Biochemist: This site on the Ras modification protein ERF4, from Ustilaginaceae, mixes aromatic rings with charged side chains across helices and loops. A binder has to cover the greasy parts without stranding a charge.

The target is: MVDVEKPTTTTTPTPISPPKDSDAFYAPPTSSYYFGPPTSTSAFGEPVTGTPTIHLPKEIVRVERDYSAGELPQFHSSFPLELEGRISPTAFGEIINDLNSALISAHNPTKTWIDNSAAILSFYLTSLVFGTHYQREMKELEEWIGKTNKEQLEKVGLRMKNPKACGWQFVEIEYF

The starting design, a two-helix minibinder of 70 residues, is: SLLREIIDDFLEEALHELHVARRLKEEVRAAMRANAGSSPERREYLRQKHEAVLKNERAVERRIATLQAA

In silico complex, binder last:
């Protein structure tokens, strides 16, 4: 009987070995859904101590998806408190608005093509056109993300990951 | 073929999207259980989020079916 019936909050027992700061401290963070203010053990509010693209982030901030647009991936521009002191709410909002605009450009034609093309002979013939369009838009998005990171976010110890890596379900912002 | 590869790329992306959507669904369900004693406002927010995540999951599944039928 391998199932852990007792609370899953205790996933692993503490090993007998020395403090886990050397192992756990350097493990890459993962994002998770949660409510509430940052915990006292988080790095939020601390000075920048890592260099984006070189070091691992200390935390990851999740920007929630705005489902009001349905299948079209859009993200809420509400300012996460975790980013206070690193970027202004106005600058954050502009970045998210620009991301949302790029996603409309990339996803709206592709979604329409798929919706209208189910089981139609011409689907294969047009796949090159829409696939090429999508690939170009994804390339432009990746370049824009890189530019935004380099010019704005890395300067304040942040790095935005491409939401494609999270299946468009949220945006991860690495906090260094 | 190139055309099949393009459609398969969209399918692979949709399958990844579904995988992450299902993990998020389970995260929201865990949050709902952890907040069963929370304010009515927080419980309603989580209920609405769960409903939206479920709807999105079903939409991604339909898109996968379309791509598989091609």
């Amino acid at each position: 009987m391998v199932d852990v019936e007792k609370p899953t909050t205790t996933t692993t027992p503490t090993p007998i070995s020395p403090p886990k700061d050397s192992d756990a401290f350097y493990a890459p963070p993962t994002s998770s859904y949660y409510f509430g203010p940052p915990t006292s053990t988080s790095a939020f509010g601390e000075p920048v101590t890592g260099t984006p693209t070189i070091h691992l982030p200390k935390e990851i901030v999740r920007v929630e998806r705005d489902y009001s647009a349905g299948e079209l991936p859009q993200f809420h521009s509400s300012f996460p408190l975790e980013l206070e002191g690193r970027i202004s709410p106005t600058a954050f909002g502009e970045i998210i608005n620009d991301l949302n605009s790029a996603l409309i450009s990339a996803h709206n034609p592709t979604k329409t093509w798929i919706d209208n093309s189910a089981a139609i002979l011409s689907f294969y013939l047009t796949s090159l056109v829409f696939g090429t369009h999508y690939q170009r838009e994804m390339k432009e998005l990746e370049e824009w993300i890189g530019k935004t990171n380099k010019e704005q976010l890395e300067k304040v110890g942040l790095r935005m990951k491409n939401p494609k890596a999270c299946g468009w379900q949220f945006v991860e912002i690495e906090y260094f | 073929s190139l055309l099949r590869e393009i459609i398969d790329d969209f399918l692979e992306e949709a399958l990844h999207e579904l995988h992450v959507a299902r993990r998020l669904k389970e995260e929201v369900r865990a949050a709902m259980r952890a907040n069963a004693g929370s304010s009515p406002e927080r419980r309603e927010y989580l209920r609405q989020k769960h409903e939206a995540v479920l709807k999105n999951e079903r939409a991604v599944e339909r898109r996968i079916a379309t791509l598989q039928a091609a």

Structural biologist: The structures here are predictions, and every binding change is calculated from them rather than measured.

Biochemist: I claim the V53L mutant binds better than the starting design. Do you agree?

Structural biologist: No, it is predicted to be about equal. Val53, on the binder's second helix, rests against target Tyr67, and leucine does the same. The extra carbon finds no new partner, so valine stays.

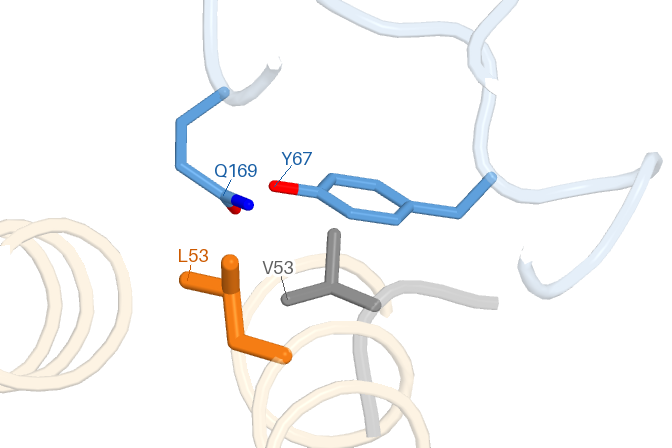
V53L near target Tyr67 and Gln169, with the old side chain gray, the new one orange and target residues blue. Here and below, any dashes link polar atoms that lie close in one sampled model; only those that persist from model to model count as bonds in the text.

Biochemist: Say whether I7V+V20L raises binding.

Structural biologist: It doesn't; predicted binding falls. Both are on the first helix. Val7 keeps target Phe123 and Tyr124 but loses Ser127. Val20 meets target Cys166, Gly167, Gln169 and Phe170, whereas leucine reaches only the first two, and binder His16 loses its hydrogen bond to the target's Ala165 backbone. Leucine may fit this loop poorly, though either substitution could be responsible.

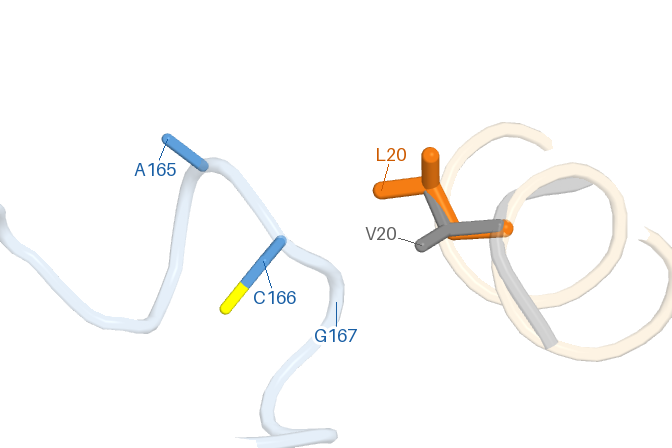
V20L beside target Ala165, Cys166 and Gly167.

Biochemist: What happens when the binder carries R4Y+K49Q?

Structural biologist: Computed binding stays about level. Tyr4 still touches target Tyr124, without arginine's hydrogen bond. On the second helix, Gln49 gives up lysine's salt bridge to target Glu64 and trades contact with Tyr33 for Tyr34. Neither polar link looks essential, and the starting design remains the current lead.

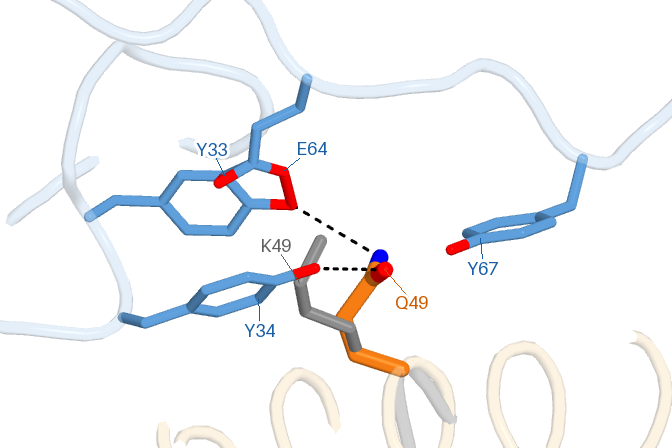
K49Q with target Tyr33, Tyr34, Glu64 and Tyr67.

Biochemist: Gain, loss or no change from E17Q?

Structural biologist: A predicted gain, making this the current lead. Glu17, on the first helix, lies against target Gly167 and Trp168; glutamine keeps only Gly167. Elsewhere, binder Tyr45 and Leu46 pick up target Tyr34, while other contacts lapse. The contacts don't clearly explain the gain, but a neutral amide may be cheaper to shield from water than a carboxylate.

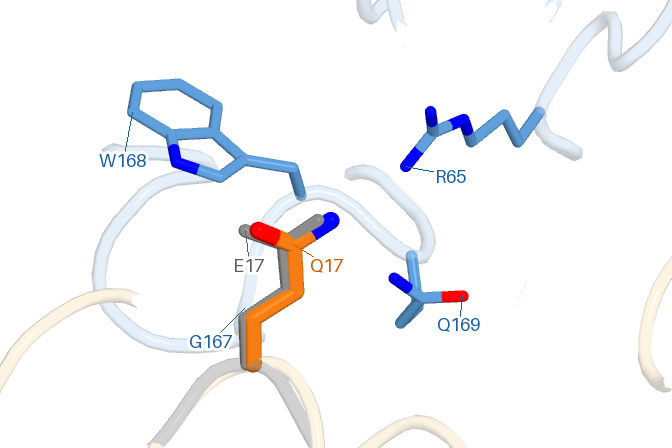
E17Q near target Arg65, Gly167, Trp168 and Gln169.

Biochemist: What verdict would you give A70V?

Structural biologist: Unfavourable; modelled binding goes down. The binder's terminal Ala70 touches target Phe123 and hydrogen-bonds through its backbone to Tyr124. Valine touches both rings but loses that bond, and the distant contacts with target Tyr34 disappear. Perhaps the branched side chain disturbs how this end sits. Alanine stays.

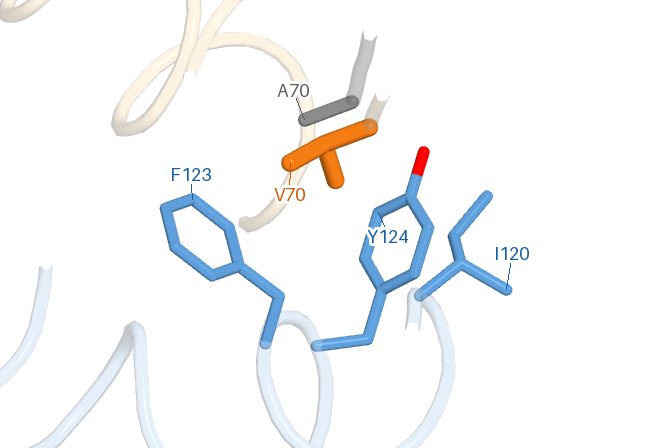
A70V beside target Ile120, Phe123 and Tyr124.

Biochemist: Suppose I say Q17E+N56H beats the current lead.

Structural biologist: I disagree; the prediction is roughly a tie. The restored Glu17 regains target Trp168 and forms a salt bridge with Lys111. On the second helix, His56 keeps asparagine's contact with target Tyr67 and hydrogen bond to Gln169, and adds a bond to Glu71. A useful histidine might be offsetting the return to glutamate. Neither is adopted here.

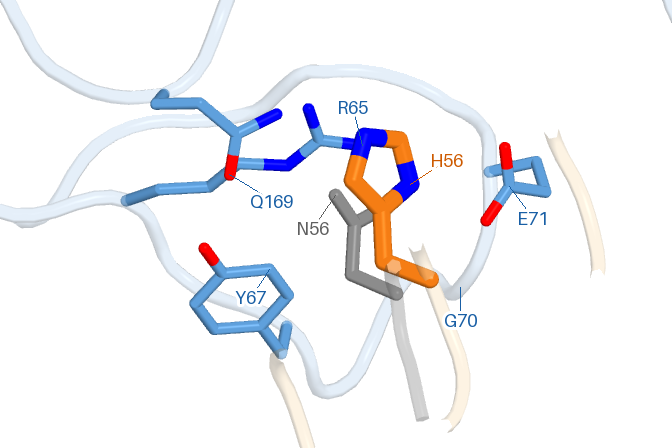
N56H among target Arg65, Tyr67, Glu71 and Gln169.

Biochemist: Does Y45R raise binding?

Structural biologist: No, computed binding is flat. Tyr45, on the second helix, lies against target Pro29 and Tyr34, while arginine leans on Tyr33 instead. One loop contact seems about as good as the other, and tyrosine stays.

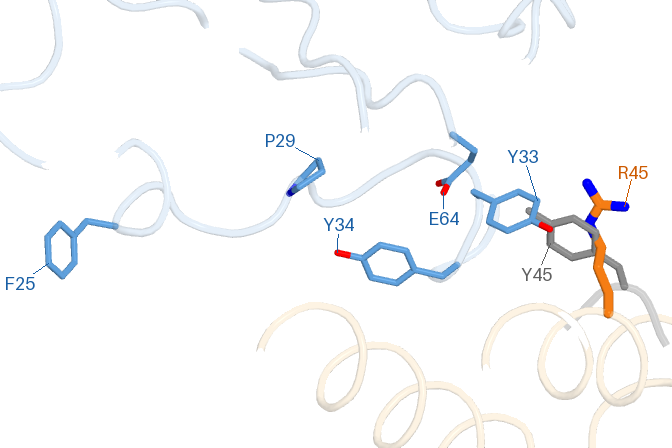
Y45R near target Pro29, Tyr33 and Tyr34.

Biochemist: What becomes of binding with E13R+R42F?

Structural biologist: It is expected to deteriorate. Glu13, on the first helix, forms a salt bridge with target Lys164 and hydrogen-bonds to Tyr134 and Trp168. Arginine holds none of these. Phe42, on the second helix, settles against target Tyr34, which Arg42 only grazes, and the binder moves. I suspect the charge reversal beside a lysine, though it isn't isolated.

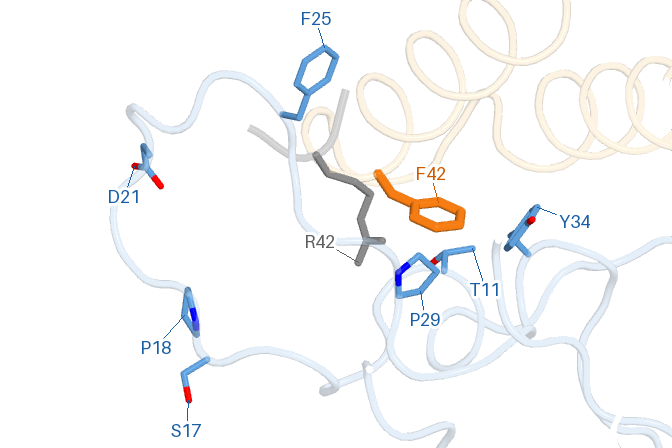
R42F with target Pro18, Phe25, Pro29 and Tyr34.

Biochemist: Is L3M+E27D a gain, a loss or no change?

Structural biologist: A predicted loss. On the first helix, Met3 adds target Leu125 to leucine's contacts with Tyr124 and Leu128. But Asp27 loses glutamate's salt bridge to target Arg62 and scarcely reaches Phe35. Aspartate is one methylene shorter, which plausibly costs more than methionine adds. The current lead still carries only E17Q.

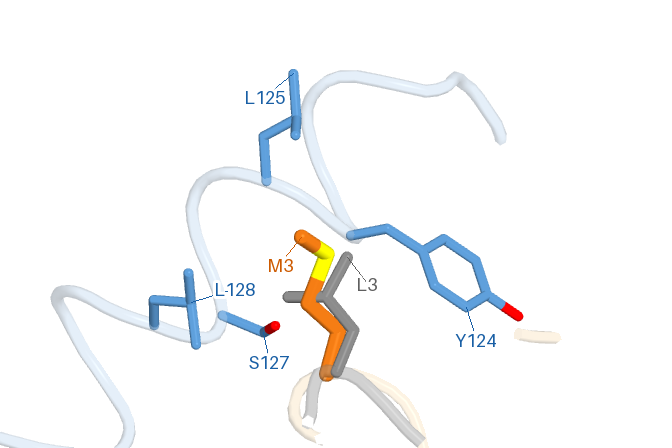
L3M beside target Tyr124, Leu125, Ser127 and Leu128.

Biochemist: Your verdict on L2Q+N56H?

Structural biologist: Favourable; modelled binding rises, and both join the current lead. Gln2, at the start of the first helix, touches target Leu128 as leucine does. His56 gives up Tyr67 but hydrogen-bonds to target Glu71 as well as Gln169, which suits a ring with two nitrogens. The binder also repositions, letting its Asp9 bond to target Gln135. Histidine's added bond is a tempting explanation, but glutamine may share the credit.

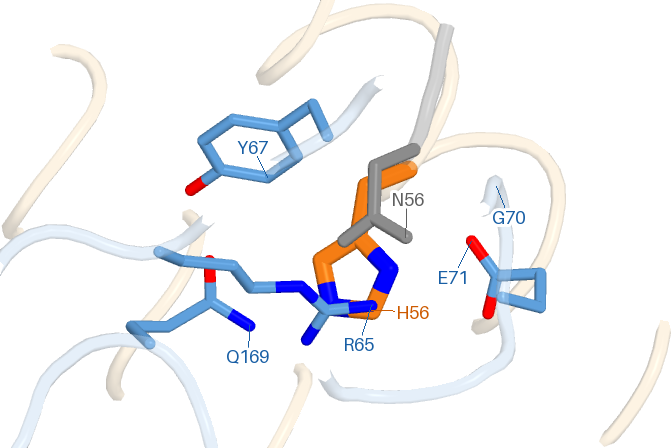
N56H with target Arg65, Tyr67, Glu71 and Gln169.

Biochemist: My claim is that L46V+H56T makes a better binder. Agree or disagree?

Structural biologist: Disagree; it is predicted to bind far worse. Val46 loses leucine's hold on target Tyr34, and Thr56 makes neither of histidine's hydrogen bonds, only brushing Tyr67 and Gln169. The binder shifts, and its Val53 leaves Tyr67. Both replacements on the second helix are shorter and may simply fall short of their partners.

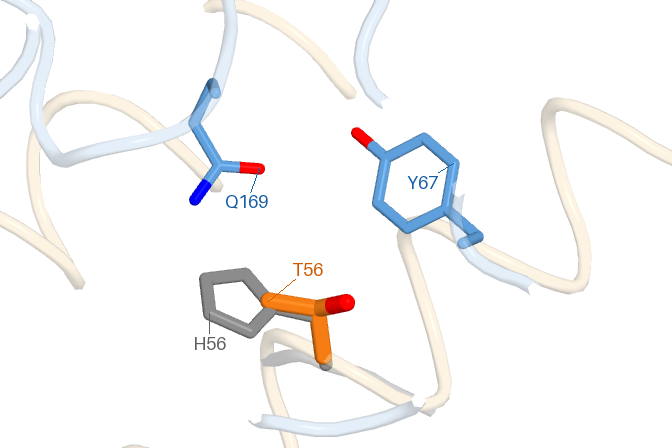
H56T near target Tyr67 and Gln169.

Biochemist: Tell me whether E13D+K49L raises binding.

Structural biologist: It does in the prediction, and becomes the current lead. Asp13 lets go of target Tyr134 but keeps the Lys164 salt bridge and Trp168 hydrogen bond. Leu49 exchanges lysine's contacts with target Glu64 and Tyr34 for Phe35 and Tyr67, rings that suit a hydrophobic side chain. As the binder resettles, its Tyr45 hydrogen-bonds to Glu64 and its Val20 regains target Phe170. The two contributions can't be separated.

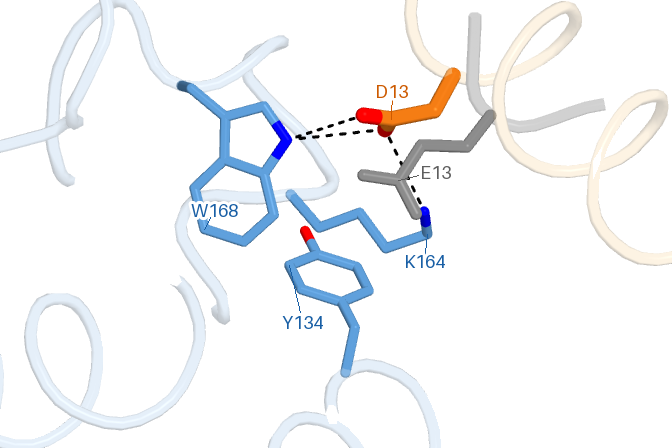
E13D beside target Tyr134, Lys164 and Trp168.

Biochemist: How does binding respond to D13E+A21H?

Structural biologist: It is predicted to drop steeply. Glu13 hydrogen-bonds to target Tyr134 and Trp168 but misses Lys164. His21 touches target Gln169, as alanine does, yet the binder moves and its Val20 loses Gly167 and Phe170. Glutamate reaches Lys164 in earlier leads, so its length alone is an unconvincing cause. The bulky histidine may be levering the first helix off this loop.

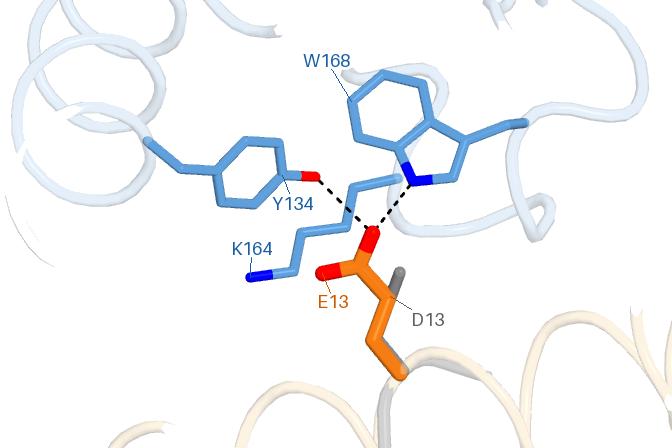
D13E with target Tyr134, Lys164 and Trp168.

Biochemist: Gain, loss or no change for H56L?

Structural biologist: A computed loss. Leucine touches target Arg65, Tyr67 and Glu71, but cannot make histidine's hydrogen bonds to Glu71 and Gln169. Binder Gln17 and Ala21 also lose contacts with target Trp168 and Gln169, respectively. Since this substitution comes alone, it suggests that filling the space is no replacement for polar bonding. Histidine stays.

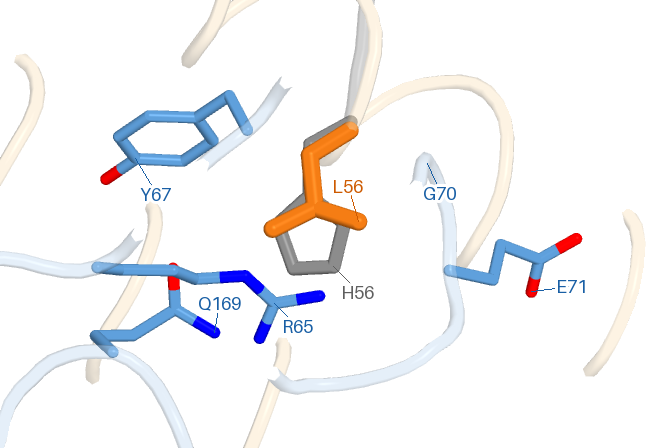
H56L among target Arg65, Tyr67, Glu71 and Gln169.

Biochemist: And how would you judge N35E?

Structural biologist: Neutral; predicted binding is flat. Position 35 is at the far end of the first helix, where neither asparagine nor glutamate keeps a lasting contact with the target. The current lead stands.

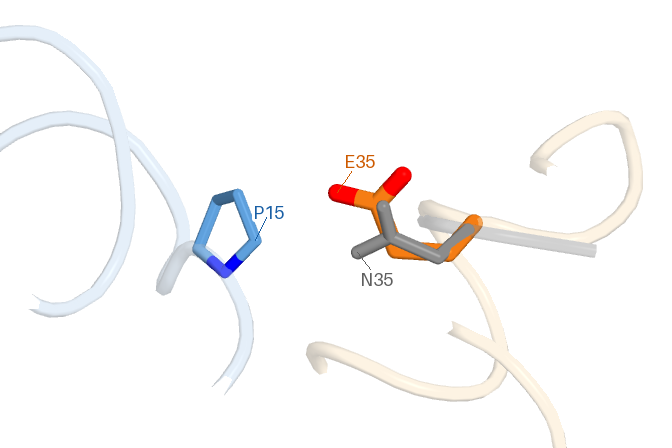
N35E near target Pro15.

Biochemist: Which design comes out best overall?

Structural biologist: The one carrying L2Q+E13D+E17Q+K49L+N56H. It is predicted to bind far better than the starting design, with a confidently modelled interface.

Its sequence is: SQLREIIDDFLEDALHQLHVARRLKEEVRAAMRANAGSSPERREYLRQLHEAVLKHERAVERRIATLQAA

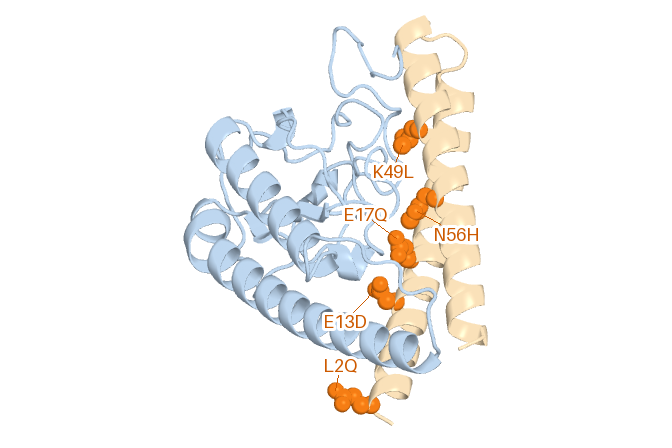
The whole final complex, with the target pale blue, the binder pale orange and side chains that differ from the start as orange spheres.

Biochemist: So what does this target want from a binder?

Structural biologist: On the first helix, the predictions favour an acid at 13 facing target Lys164 and Trp168, neutral glutamine at 17, and compact Val20 and Ala21 against the target loop around Gln169. Binder Glu27 has the reach for target Arg62. Binder Phe10 lies against target Phe130, Gly131 and Tyr134, and His16 bonds to the Ala165 backbone, though neither is varied here.

On the second helix, they favour hydrophobic side chains at 46, 49 and 53 against target Phe35 and Tyr67, and a hydrogen-bonding histidine at 56 between target Glu71 and Gln169, with binder Arg63 also pairing with Glu71. Positions 35, 45 and 53 tolerate the alternatives tried.

They disfavour leucine at 56 and valine at 70. More tentatively, because the evidence comes from paired substitutions, they argue against a positive charge at 13, extra bulk at 20 or 21, and shorter side chains at 7, 27, 46 or 56.